User: The target is a CSD domain-containing protein from malvids: MSDSGDRVTGKVKWFTDQKGFGFITPDDGGEGVFIHQSSIRSDGFRSLGEGEEVEFIIESDGSRTKAANVTGPNGNPIQRTSR
The starting binder is a nanobody: QVKLQQSGGGLVQPGGSLRLSCAASESISSYNLVGWYRQAPGNQRELVATIYTARFIGYADSVKGRFTISRDNAKNTVYLQMNNLEPGDTAVYYCNLDIFDEDPIEEDYWGQGTQVTVSS

A model of the two together, with the target as the first chain:
Amino acid sequence: MSDSGDRVTGKVKWFTDQKGFGFITPDDGGEGVFIHQSSIRSDGFRSLGEGEEVEFIIESDGSRTKAANVTGPNGNPIQRTSR
Amino acid sequence: QVKLQQSGGGLVQPGGSLRLSCAASESISSYNLVGWYRQAPGNQRELVATIYTARFIGYADSVKGRFTISRDNAKNTVYLQMNNLEPGDTAVYYCNLDIFDEDPIEEDYWGQGTQVTVSS
């Protein structure tokens, strides 16, 4: 909704490792938000799993939104340090 | 139905530059994700750079600061400017156009691949 930098919570709707992008469903029921692997904060692989809980910032270009600074709950990095 | 023709690869010395082009047979303005990927022998294809919509650009950590992706919708072409090339950049580079919304729509198109070789 706003791109003021507020962090929101959501769940990964889907993510494809092959192309490094997916979509997040915000917990507040808002519009789905695009996520690119370069915005994932991770201790290892920048990957997400369907249904995974995340926190993020919504950025807008005026018509579409994307997630930025994507972490796990409470700002913790995504845990992908072991395969 | 969209056909992608790549060009601009080749052999270059370390520290050199190349500009890859990916020309589409039709308008690309409706594709909301465009990108470059690369694959070296024996490795999985990896993301290099993407543009989502008009403004959201993502780069692999290994190329950030050296590579620049751009798109020119008027020319139906996607570019990858590669500067300060290193031997580790040697790979076949592929462009990709994708269109989707919140649902995973598997409508995408790939270029034929362009070899880039960085060797002294």
Where do they meet?

Reply: The site combines the target's aromatic W14, F21, F23, F34 and H36 with charged residues including K13, K19, D61 and R64. Numbering is sequential along each chain, with no antibody scheme. All structures and effects here are computed predictions, not binding measurements.

User: What does T to Y at position 50 of the binder do?

Reply: T50, in CDR2, rests against target H36 and hydrogen-bonds to it. The predicted effect is neutral, so the starting design remains the current lead. Tyrosine loses the bond but touches both F34 and H36 on the target, possibly an even trade.

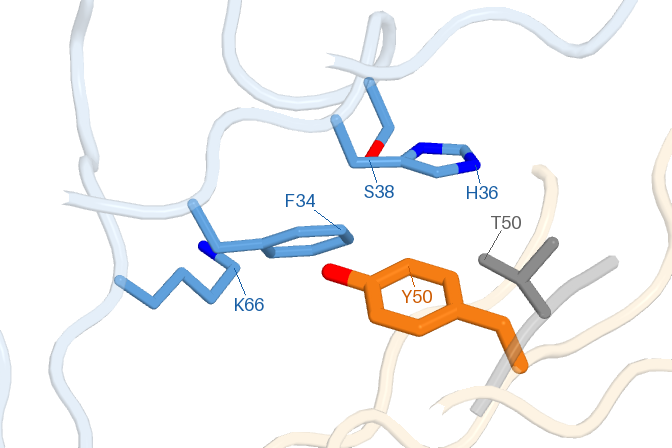
T to Y at position 50, with the old side chain gray, the new one orange and target F34, H36, S38 and K66 blue. In every panel, a dashed line is a polar contact in that particular model; the text follows the consensus of the predictions, so the two can differ.

User: And L to R at position 33?

Reply: L33, in CDR1, lies against target F21 and F34. The predicted effect is negative, and leucine stays. The mutant has no reliable pose; a charge probably suits this hydrophobic patch poorly.

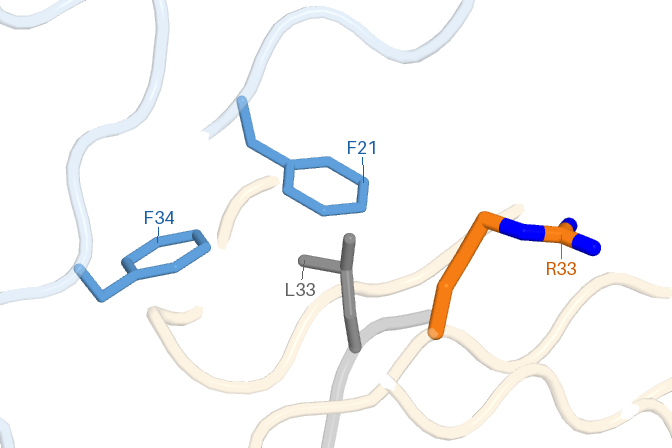
L to R at position 33, beside target F21 and F34.

User: What about I to L at position 105?

Reply: I105, in CDR3, makes no consistent target contact. The prediction is positive, making this mutant the current lead. Leucine has no consistent contact either, so the contacts leave the gain unexplained.

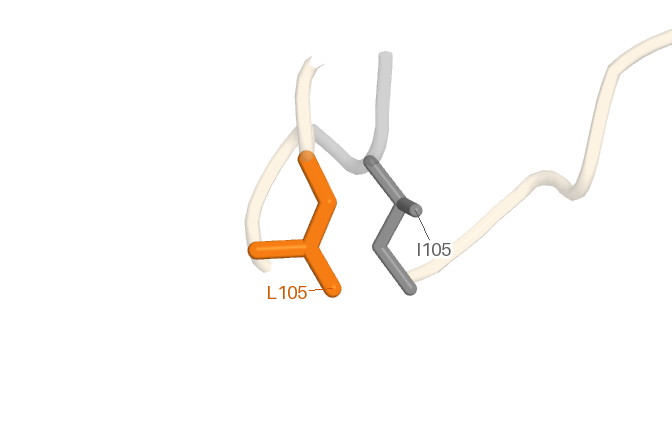
I to L at position 105, with no target residue near enough to draw.

User: Y to L at position 52 with F to E at position 56?

Reply: In CDR2, Y52 touches target F34, while F56 lies across target S60, D61, R64, T65 and K66. The predicted effect is negative, and neither substitution is kept. No dependable pose emerges, and losing either ring could be responsible.

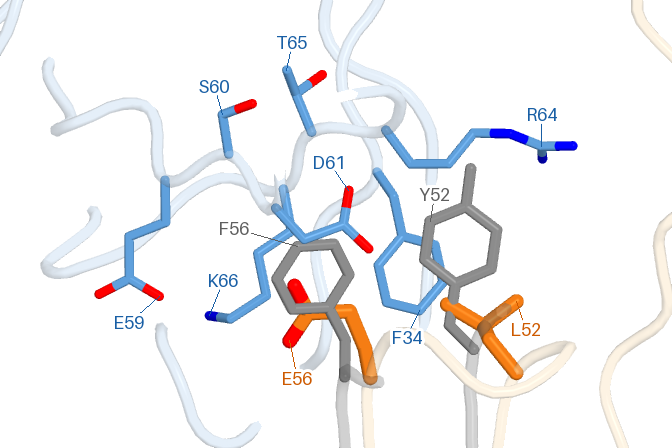
Y to L at position 52 and F to E at position 56, overlaid on the earlier pose near target F34, D61 and K66.

User: And F to E at position 56 alone?

Reply: F56 covers that same target stretch. The prediction is strongly negative, so phenylalanine stays. The pose is uncertain, but glutamate likely sacrifices broad packing while bringing a negative charge near target D61.

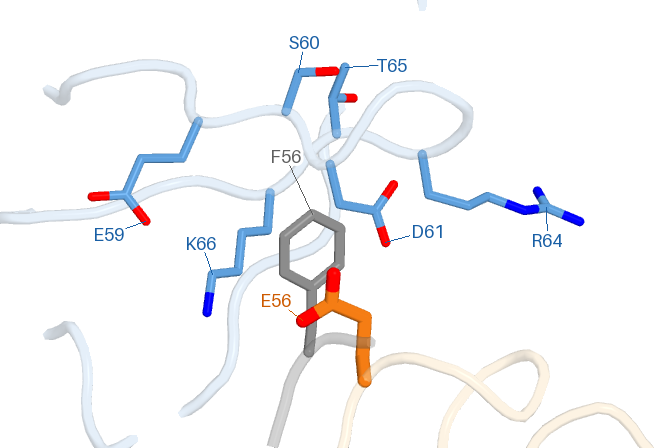
F to E at position 56, near target E59, S60, D61, R64, T65 and K66.

User: What does T to S at position 53 do?

Reply: In the current lead, T53 of CDR2 leans on target R64. The predicted effect is positive, and serine is carried forward. It keeps that contact and hydrogen-bonds to target D61, as do the backbones of binder A54 and R55. Removing a methyl group may let the loop settle closer.

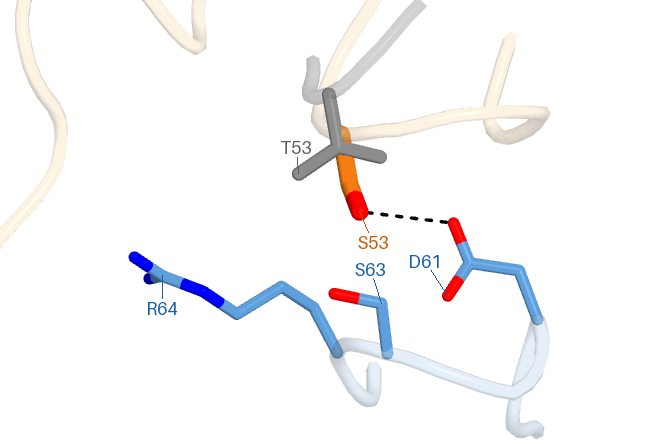
T to S at position 53, with target D61, S63 and R64.

User: Y to L at position 52 by itself?

Reply: Y52 now touches target F34 and R64. This comes out strongly negative in the prediction, so tyrosine stays. Leucine reaches both residues, but binder A54 and R55 lose their backbone bonds to target D61. The ring may help position the loop.

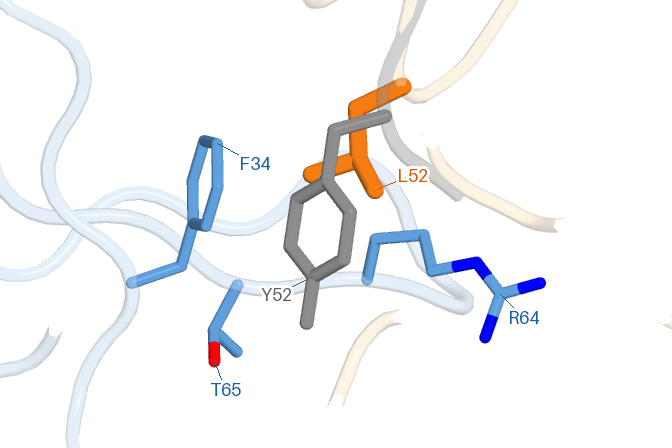
Y to L at position 52, beside target F34, R64 and T65.

User: S to D at position 53 with G to D at position 58?

Reply: S53 bonds to target D61 and touches target R64; G58, also in CDR2, grazes target H36 and S38. The predicted effect is strongly negative, and both substitutions are dropped. There is no trustworthy pose. Repulsion between binder D53 and target D61 is plausible, though neither substitution is isolated.

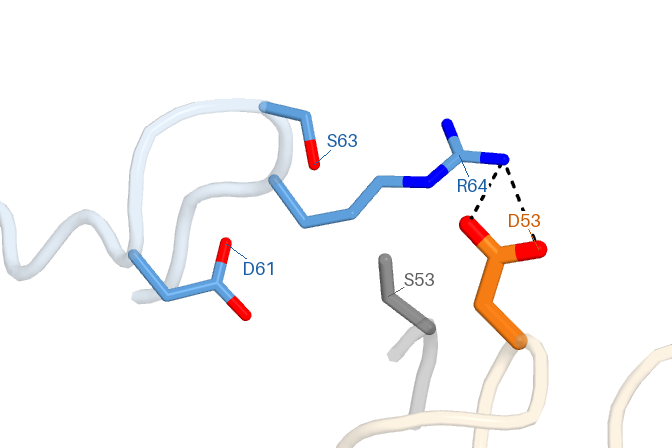
S to D at position 53, near target D61, S63 and R64.

User: What about Y to R at position 31, D to S at position 101, P to R at position 104 and L to I at position 105?

Reply: Y31 in CDR1 and L105 lack consistent contacts. In CDR3, D101 skims target W14 and F23, and P104 rests on that tryptophan. Together their predicted effect is positive, and all four substitutions enter the current lead. R31 meets target F23, I105 meets target W14 and F21, and S101 and R104 make only glancing contacts. New packing on the aromatic patch may outweigh lost framework contacts, but no single substitution can be credited.

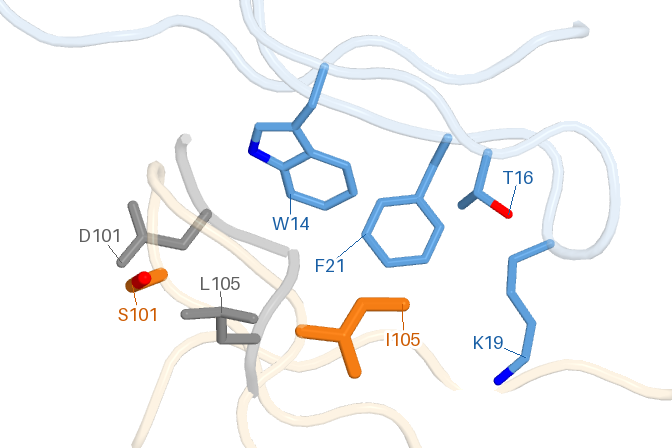
L to I at position 105 and D to S at position 101, with the old binder overlaid on the new pose near target W14, T16, K19 and F21.

User: A to G at position 54?

Reply: A54, in CDR2, has no persistent target contact. The prediction is negative, leaving the current lead unchanged. Glycine gains a backbone bond to target D61, but binder R31 loses target F23 and binder F56 loses target E59, which may cost more.

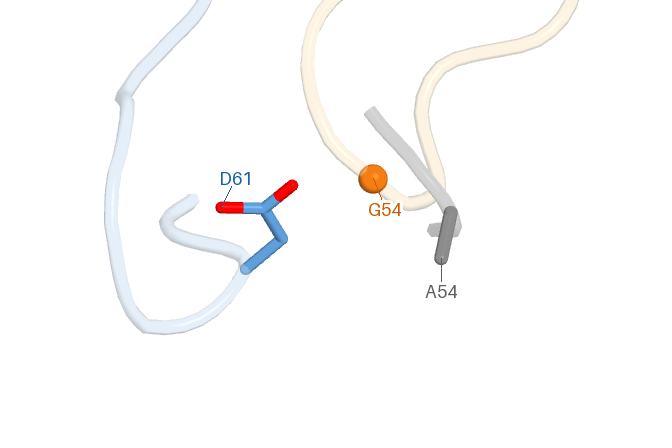
A to G at position 54, beside target D61.

User: Y to L at position 52 with R to G at position 55?

Reply: Y52 contacts target F34 and R64, and its CDR2 neighbor R55 contacts target M1 and D61. The pair has a negative predicted effect and is discarded. Leucine keeps both partners, while glycine only brushes target D61. Smaller side chains probably support the loop less well.

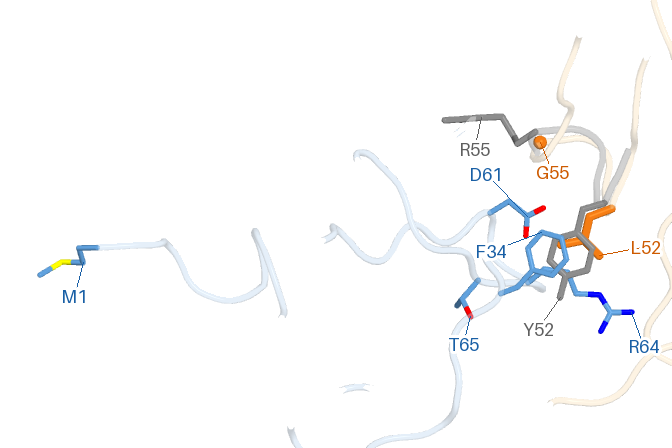
Y to L at position 52 and R to G at position 55, with target M1, F34, D61 and R64.

User: N to R at position 32?

Reply: N32, in CDR1, grazes target R64. The predicted effect is negative, so asparagine stays. Arginine's contact is just as faint; like charges may repel, but the contacts show no clear cause.

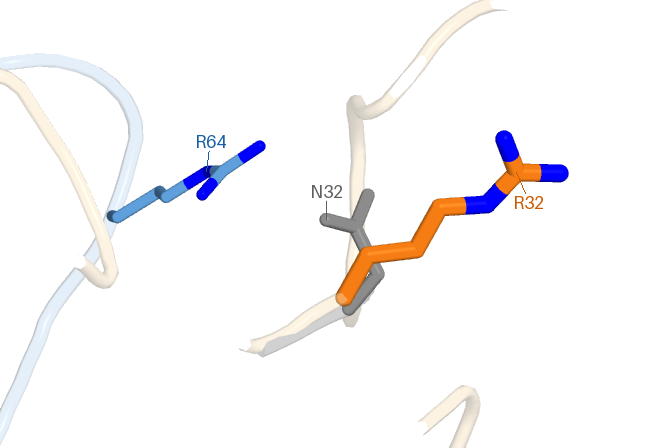
N to R at position 32, near target R64.

User: A to G at position 54 with G to T at position 58?

Reply: A54 lacks a regular partner, and G58 only skims target S38. Here the prediction is positive, and this mutant becomes the current lead. T58 packs against target H36 and S38, while the backbones of binder G54 and R55 bond to target D61. Since G54 alone is unfavorable, threonine likely supplies the gain, independently or together with glycine.

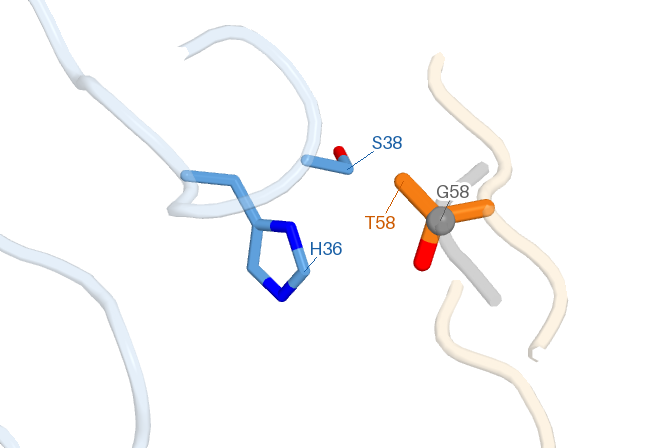
G to T at position 58, beside target H36 and S38.

User: Y to L at position 52 with D to E at position 108?

Reply: Y52 sits against target F34 and R64, and D108 in CDR3 forms a salt bridge with target K19. The predicted effect is strongly negative; neither substitution is kept. Leucine retains its partners, but the longer glutamate loses the bridge, and binder G54 and R55 lose their bonds to target D61. Either loss could contribute.

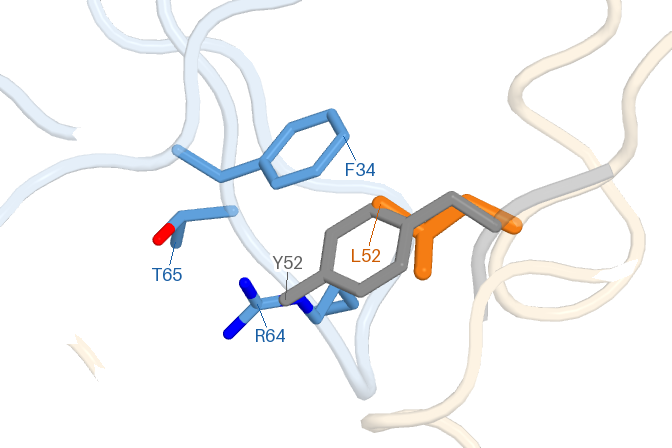
Y to L at position 52, with target F34, R64 and T65.

User: And Y to L at position 52 alone on this lead?

Reply: Y52 starts with the same two partners. Again the prediction is strongly negative, and tyrosine stays. Leucine touches both, yet binder G54 loses its bond to target D61 and binder R31 leaves target F23. This suggests the ring supports the surrounding interface.

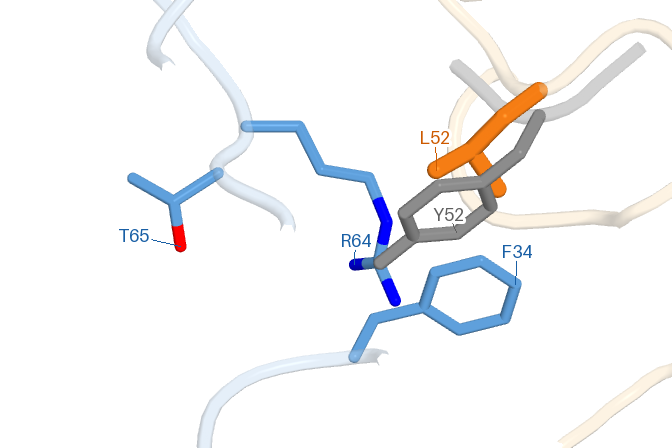
Y to L at position 52, near target F34, R64 and T65.

User: What about R to Y at position 31, T to Y at position 50, G to Y at position 54 and N to T at position 96?

Reply: R31 touches target F23 and R64, and T50 grazes target H36. The G54 backbone bonds to target D61, and N96 in CDR3 to target K19. The predicted effect is strongly negative, so the current lead stands. Y50 packs against target F34 and H36, but Y31 has no lasting contact, and Y54 and T96 lose those hydrogen bonds. These losses probably matter, though their shares cannot be separated.

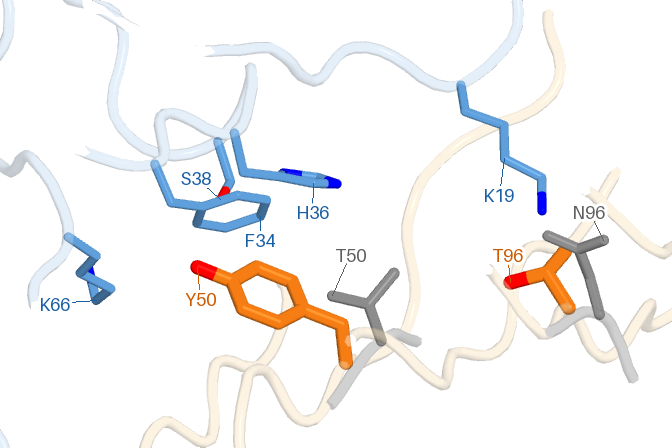
T to Y at position 50 and N to T at position 96, near target K19, F34 and H36.

User: Which design is best overall?

Reply: The current lead, predicted to be far better than the start: QVKLQQSGGGLVQPGGSLRLSCAASESISSRNLVGWYRQAPGNQRELVATIYSGRFITYADSVKGRFTISRDNAKNTVYLQMNNLEPGDTAVYYCNLDIFSEDRIEEDYWGQGTQVTVSS
It carries R31, S53, G54, T58, S101 and R104, with the original I105 restored, and its modelled interface is confident.

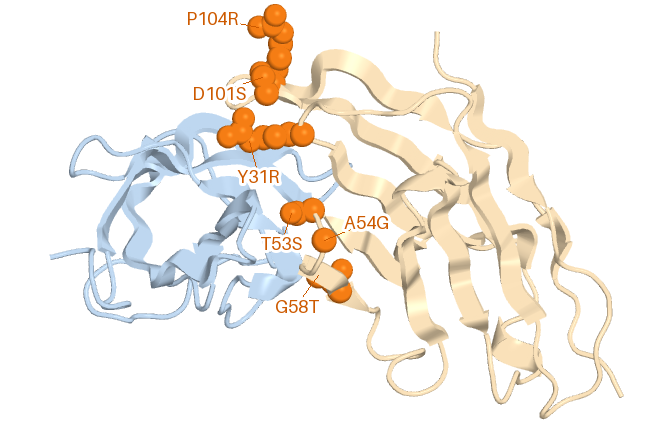
The whole final complex, with the target pale blue, the binder pale orange and side chains that differ from the start as orange spheres.

User: What does this target want from a binder?

Reply: The predictions favor hydrophobic side chains at binder L33, F100 and I105 over the target's aromatic patch. Around it, they favor acidic partners for the lysines: binder D103 for target K13, and binder D98 and D108 for target K19, joined by a hydrogen bond from binder N96.

In CDR2, they favor aromatic Y52 and F56, a small serine at position 53 with nearby backbone bonds to target D61, and T58 against target H36 and S38. Binder G54 is favored only alongside T58.

They disfavor leucine at binder position 52, glutamate at 56, aspartates at 53 and 58 together, and arginine at 32 or 33.